# Nanobody side chains against a rhodanese domain

The target is a rhodanese domain-containing protein from unclassified Candidatus Epulonipiscium: MNYNEGELDISLEDMYKLEHTSYILLDIRSSISFNLSNIEGSINIPKDKIDNRINELLKDKLIIVYCTIGIFAKDVTKKLRKHGYEASNLTNGYSGWLVKKFKE

The starting nanobody, numbered sequentially rather than by an antibody scheme: QVQLQESGGGLVQAGGSLRLSCAASGYTVSDYVNGWYRQAPGKEREFVAAIIFAVFTVYADSVKGRFTISRDNAKNTVYLQMNSLKPEDTAVYYCAAMPTGYPRPKYWGQGTQVTVSS

Predicted starting complex, target first:
């Protein structure tokens, strides 16, 4: 149980320690990027659509937000927390996940 | 059909520099994780560096600050600039590529020898 609710960021390693049903992966990249390749099991709401679609997200699960490298996902994470969601930013985003696979 | 061809290896004195190239054909480098591994005699192959999306790079601790990975999309080529070389950097260097949907590196070059003498 290495998740820290007070910190904005969660590492990929700590995410894998959570029970899979306890969180939702939210990809905020463009739909084009998401459809080409994504972290398995994630859902997509592009960053510019978050305000209009925020009510699609469940408040009883941790929302782990990612973008390509993590810059924009921090802002979205803060926005989600302001609206009463439990949310964390995935450190290094999609790129970190890809490089972890590359390293074996 | 996918091919990776390394070049730029050779003999260099400690403290010197080399630039390795990995020319790719049969795919577009921007769609892949590209990187370098190395293998010294009698040791397991070890990760050196990786690049994705032209800007996201990761290095092994032993090479941080000395090696720089980069790519040139127009030439479909990945580079490893190796500065401040040490005898411990002596190895065969392999470039590798992993499609973003693949679970591990799929394509490997044949390797280029780097020898660092004291």
């Amino acid at each position: 149980m290495n998740y820290n609710e007070g910190e904005l960021d969660i590492s990929l390693e700590d995410m894998y320690k959570l029970e899979h049903t306890s969180y939702i992966l939210l990809d905020i990249r463009s739909s084009i990027s998401f459809n080409l390749s994504n972290i398995e099991g994630s859902i997509n709401i592009p960053k510019d659509k978050i305000d209009n679609r925020i009510n699609e997200l469940l408040k009883d699960k941790l929302i782990i937000v990612y973008c390509t490298i993590g810059i924009f996902a921090k802002d979205v994470t803060k926005k989600l927390r302001k609206h009463g969601y439990e949310a964390s930013n995935l450190t290094n985003g999609y790129s970190g996940w890809l490089v972890k696979k590359f390293k074996e | 059909q996918v091919q990776l061809q390394e070049s730029g290896g050779g003999l260099v004195q400690a403290g010197g520099s080399l630039r390795l190239s990995c020319a790719a054909s049969g795919y577009t480098v921007s769609d892949y994780v590209n990187g370098w591994y190395r293998q010294a005699p009698g040791k397991e192959r070890e990760f050196v560096a990786a690049i994705i999306f032209a800007v996201f790079t990761v290095y092994a601790d032993s090479v941080k600050g000395r090696f720089t990975i980069s790519r040139d999309n127009a030439k479909n080529t990945v580079y490893l600039q190796m500065n401040s070389l040490k005898p411990e950097d002596t190895a065969v260097y392999y470039c590798a590529a992993m499609p973003t949907g693949y679970p591990r590196p799929k394509y490997w070059g044949q390797g280029t020898q780097v020898t660092v003498s004291s």

All structures and binding effects here come from computation, not experiment.

## CDR2 and CDR1 against the target's helix

With F56H installed, the nanobody is predicted to be a weaker binder. In CDR2, F56 lies against the target's I69, N92, S95, G96 and V99, while the histidine variant has no reliable pose. A smaller, more polar ring probably covers this patch less well.

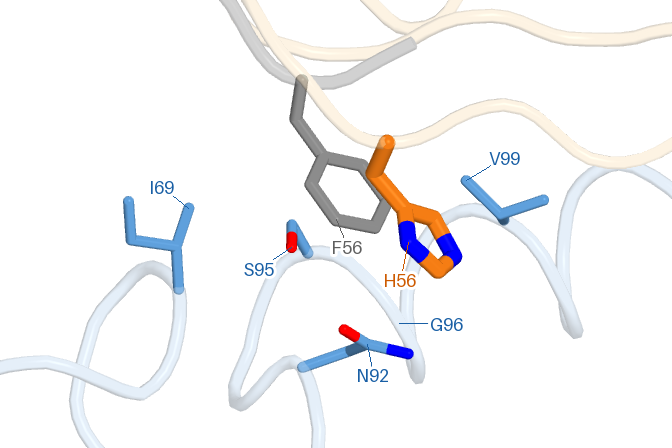
F56H beside target I69, N92, S95, G96 and V99, with the old side chain gray, the new one orange and target residues blue. The close-ups each come from a single predicted structure, whose polar contacts are dashed; some don't hold up in repeat predictions, and the text doesn't count them.

For V33I, predicted affinity is badly compromised. V33, in CDR1, nestles against target L98 and F102. Isoleucine is just as nonpolar, yet the complex becomes uncertain, suggesting little room for an extra carbon.

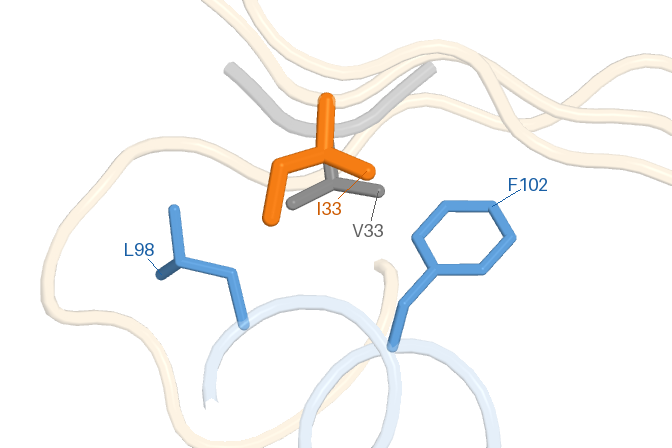
V33I with target L98 and F102.

The I52N variant is expected to lose much of its affinity. I52, in CDR2, touches target S95 and L98, and asparagine gives no trustworthy arrangement. Burying an amide without hydrogen-bond partners is costly, which may be the trouble.

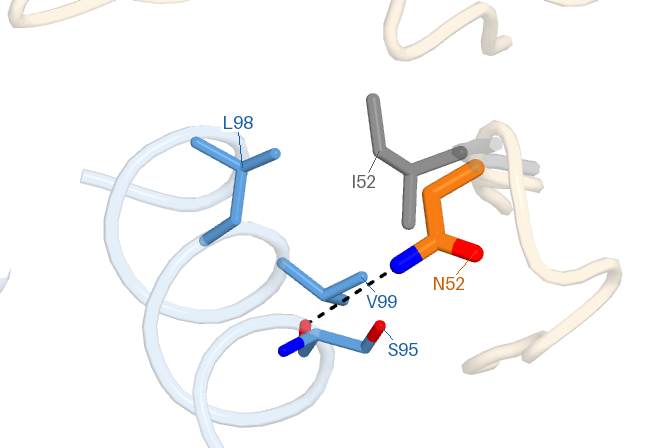
I52N with target S95, L98 and V99.

## Around the target's V99, K101 and F102

Y102L is predicted to reduce affinity. The binder's Y102, in CDR3, makes a backbone hydrogen bond to target K101, and the leucine variant cannot be placed with confidence. Leucine has the same backbone atoms, so that contact alone does not explain the loss.

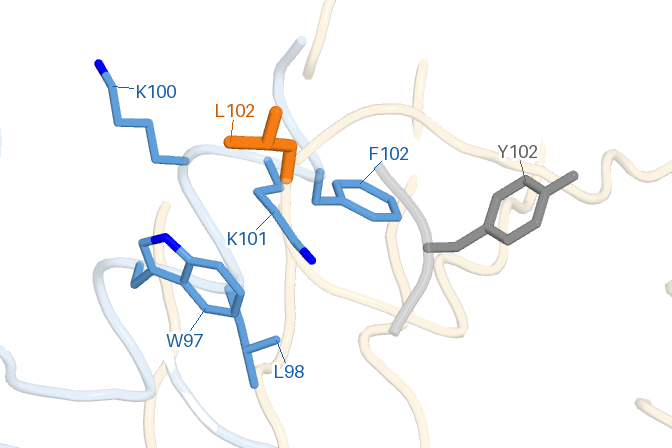
Y102L laid onto the earlier design's pose, with target W97, L98, K100, K101 and F102.

With F56N, the modelled grip on the target is far worse. The phenyl ring that spans target G96, V99 and their neighbours gives way to a small amide, and no clear pose emerges. Asparagine costs more than histidine, consistent with a need for broad, nonpolar cover.

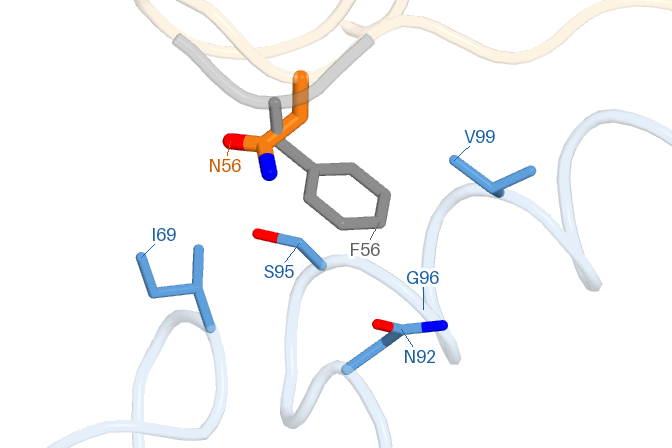
F56N with target I69, N92, S95, G96 and V99.

The computed outcome of V33T is a large loss. Threonine has nearly valine's shape but puts a hydroxyl where a methyl can meet target L98 and F102. The binding geometry is unresolved, so matching size is apparently not enough.

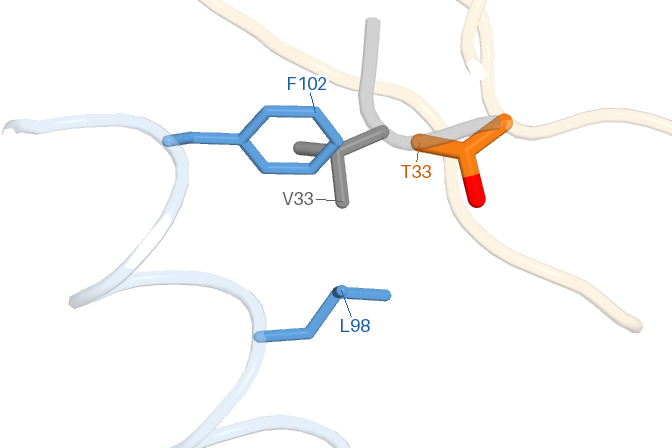
V33T with target L98 and F102.

G35H is expected to make a far inferior binder. G35, in CDR1, only grazes target F102, and histidine leaves the pose in doubt. Glycine's lack of a side chain may be what makes room for the target's ring.

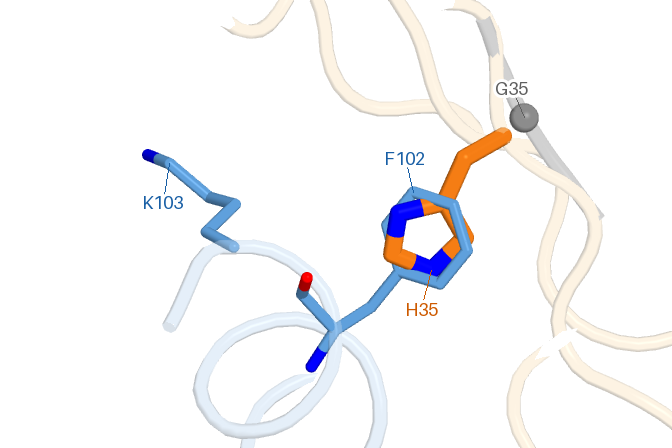
G35H laid onto the earlier design's pose, with target F102 and K103.

Predicted affinity for G35W is also severely compromised. Tryptophan could in principle turn glycine's faint contact with target F102 into aromatic stacking, but no convincing complex forms in the model. Crowding is again the likely cause.

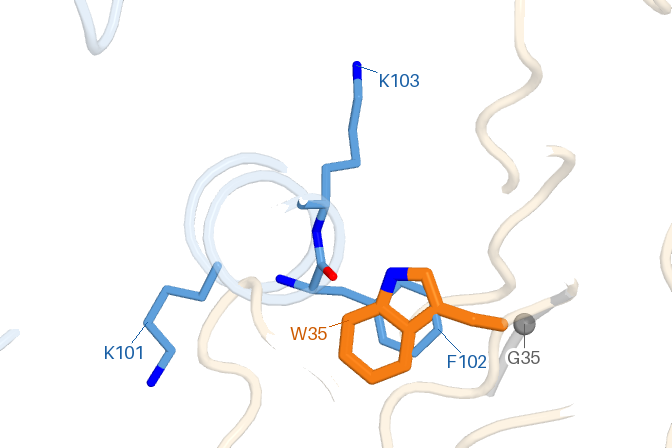
G35W laid onto the earlier design's pose, with target K101, F102 and K103.

## CDR2 beside the target's S95 and L98

The I52V variant is predicted to gain affinity. Valine keeps isoleucine's contact with target S95 but no longer reaches L98. The lost contact does not explain a gain, though a shorter side chain that stays nonpolar, unlike asparagine, may fit more comfortably. This becomes the working design.

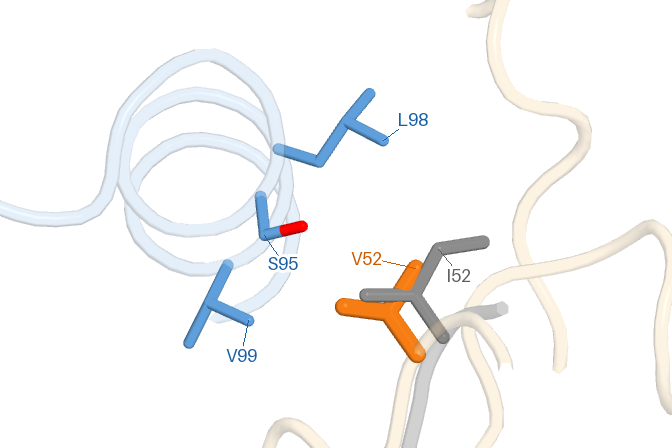
I52V with target S95, L98 and V99.

F53L comes out affinity-neutral in the prediction. In CDR2, F53 meets target T68, Y94, S95 and L98, of which leucine retains Y94 and L98. The binder's T100 also gains a backbone hydrogen bond to target S37, perhaps offsetting the reduced cover. The working design keeps F53.

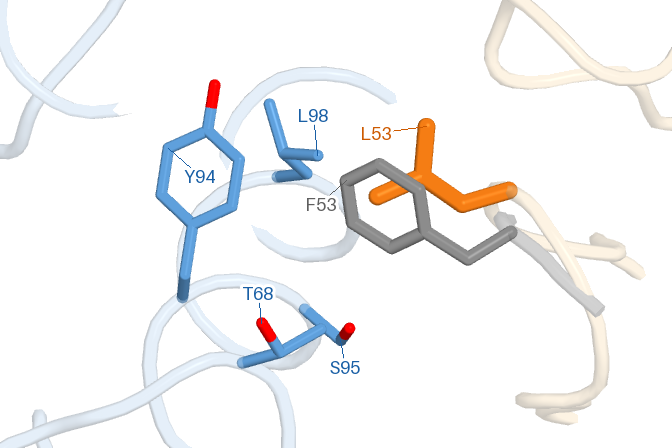
F53L with target T68, Y94, S95 and L98.

## CDR3 and CDR1 along the target's W97 to F102

With P105L, the binder is modelled to grip the target better. P105, in CDR3, rests on target F102, whereas leucine makes no lasting target contact. Elsewhere, the binder's P103 now meets target W97, and its K106 lies against F102 and hydrogen-bonds to that residue's backbone. Removing proline's constraint plausibly lets the loop resettle. P105L joins I52V in the working design.

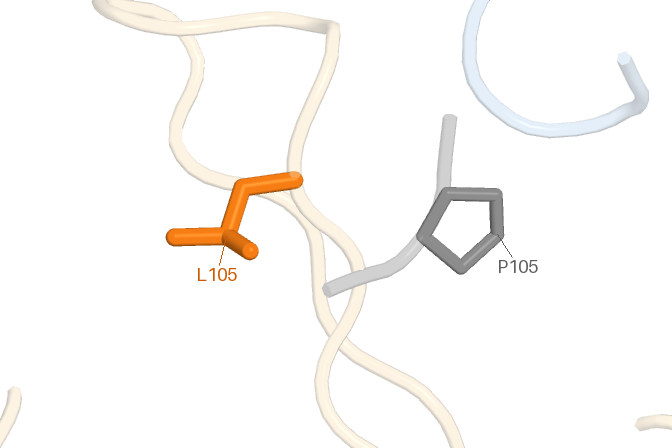
P105L, with the old binder laid onto the new pose and no target residue close enough to draw.

M98Q brings essentially no change in predicted binding. The binder's M98, in CDR3, touches target L98, K101 and F102. Glutamine keeps only F102 but adds a hydrogen bond to its backbone, while binder R104 takes over from P103 against target W97. These trades seem to cancel, and M98 stays.

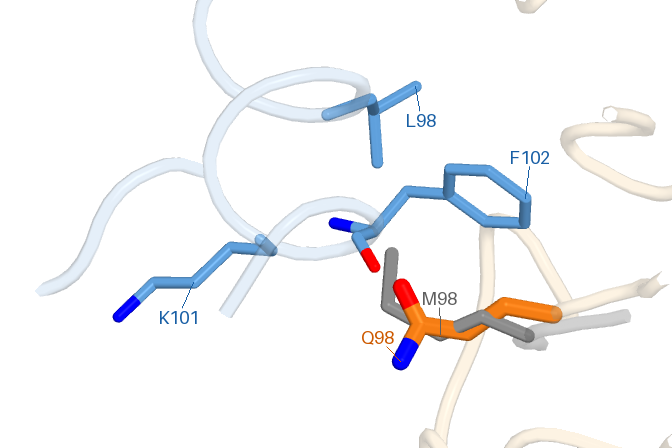
M98Q with target L98, K101 and F102.

With P103K installed, the nanobody is expected to be an equivalent binder. Its P103 sits against target W97 and K101, while the flexible lysine finds no steady partner. Those proline contacts therefore look dispensable, though the replacement is not carried forward.

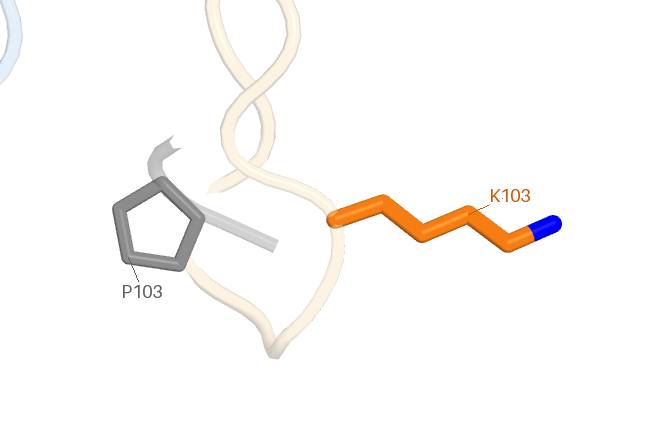
P103K, with the old binder laid onto the new pose and no target residue close enough to draw.

For V33N, computed affinity falls sharply. An amide replaces valine's hydrocarbon next to target L98 and F102, and the pose becomes unreliable. Together with isoleucine and threonine, this points to a site that selects for both small size and nonpolar character.

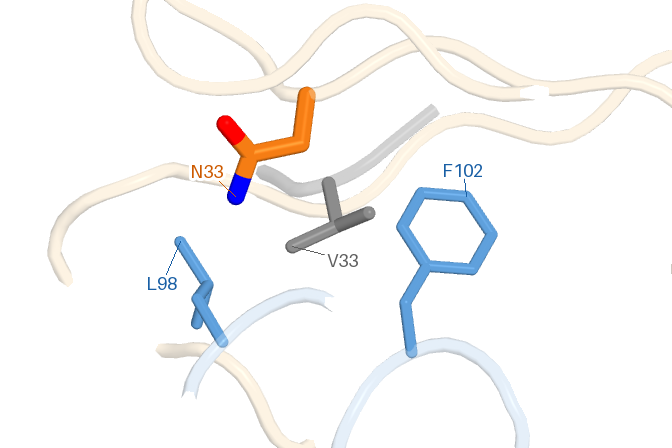
V33N with target L98 and F102.

The G35H variant, now made on the design carrying I52V and P105L, is predicted to lose affinity heavily. Glycine still just brushes target F102, and histidine again yields no dependable pose. The changes in CDR2 and CDR3 seem to have opened no extra space here.

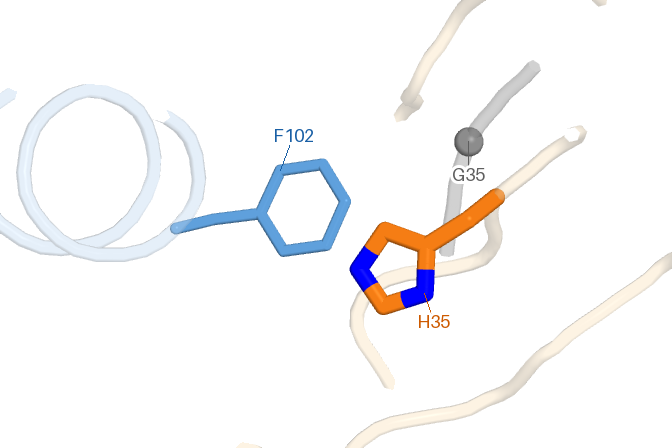
G35H with target F102.

T100I is predicted to enhance affinity. In the starting design, the binder's T100, in CDR3, hydrogen-bonds to target S37 and K101, but in the working design it only touches target L98. Isoleucine keeps that contact and probably suits a leucine neighbour better than an unpaired hydroxyl does. The replacement is kept.

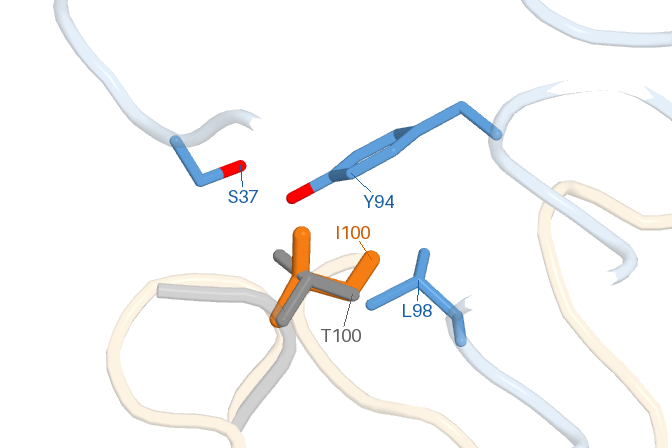
T100I with target S37, Y94 and L98.

## The whole interface

The best design combines I52V, P105L and T100I. It is predicted to bind far better than the start, with moderate confidence in the modelled interface.

Its sequence: QVQLQESGGGLVQAGGSLRLSCAASGYTVSDYVNGWYRQAPGKEREFVAAIVFAVFTVYADSVKGRFTISRDNAKNTVYLQMNSLKPEDTAVYYCAAMPIGYPRLKYWGQGTQVTVSS

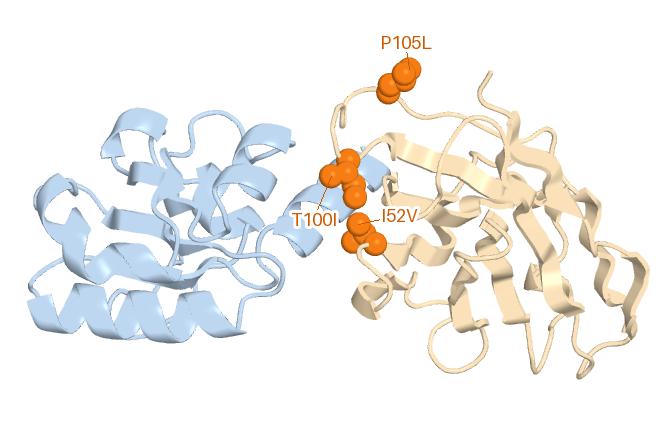
The final complex, with the target pale blue, the binder pale orange and side chains that differ from the start as orange spheres.

The predictions favor a largely nonpolar surface fitted around the target's helix from Y94 to K103. Target F102 is the centrepiece, surrounded by binder V33, Y37, F47, A50, A96, M98 and K106, with Y37 and K106 also hydrogen-bonding to its backbone. Target L98 is covered by binder V33, F53, M98 and I100, and target V99 by A50, F56 and V58.

On the binder, the models prefer valine at 33, glycine at 35, a compact hydrophobe at 52 and phenylalanine at 56. In CDR3 they favor isoleucine over threonine at 100, tyrosine over leucine at 102, and leucine over proline at 105, probably for the loop's shape. There is latitude for leucine at 53, glutamine at 98 and lysine at 103. They advise against added bulk at 33 or 35, where target F102 appears to need the space, and against polar side chains at 33, 52 or 56.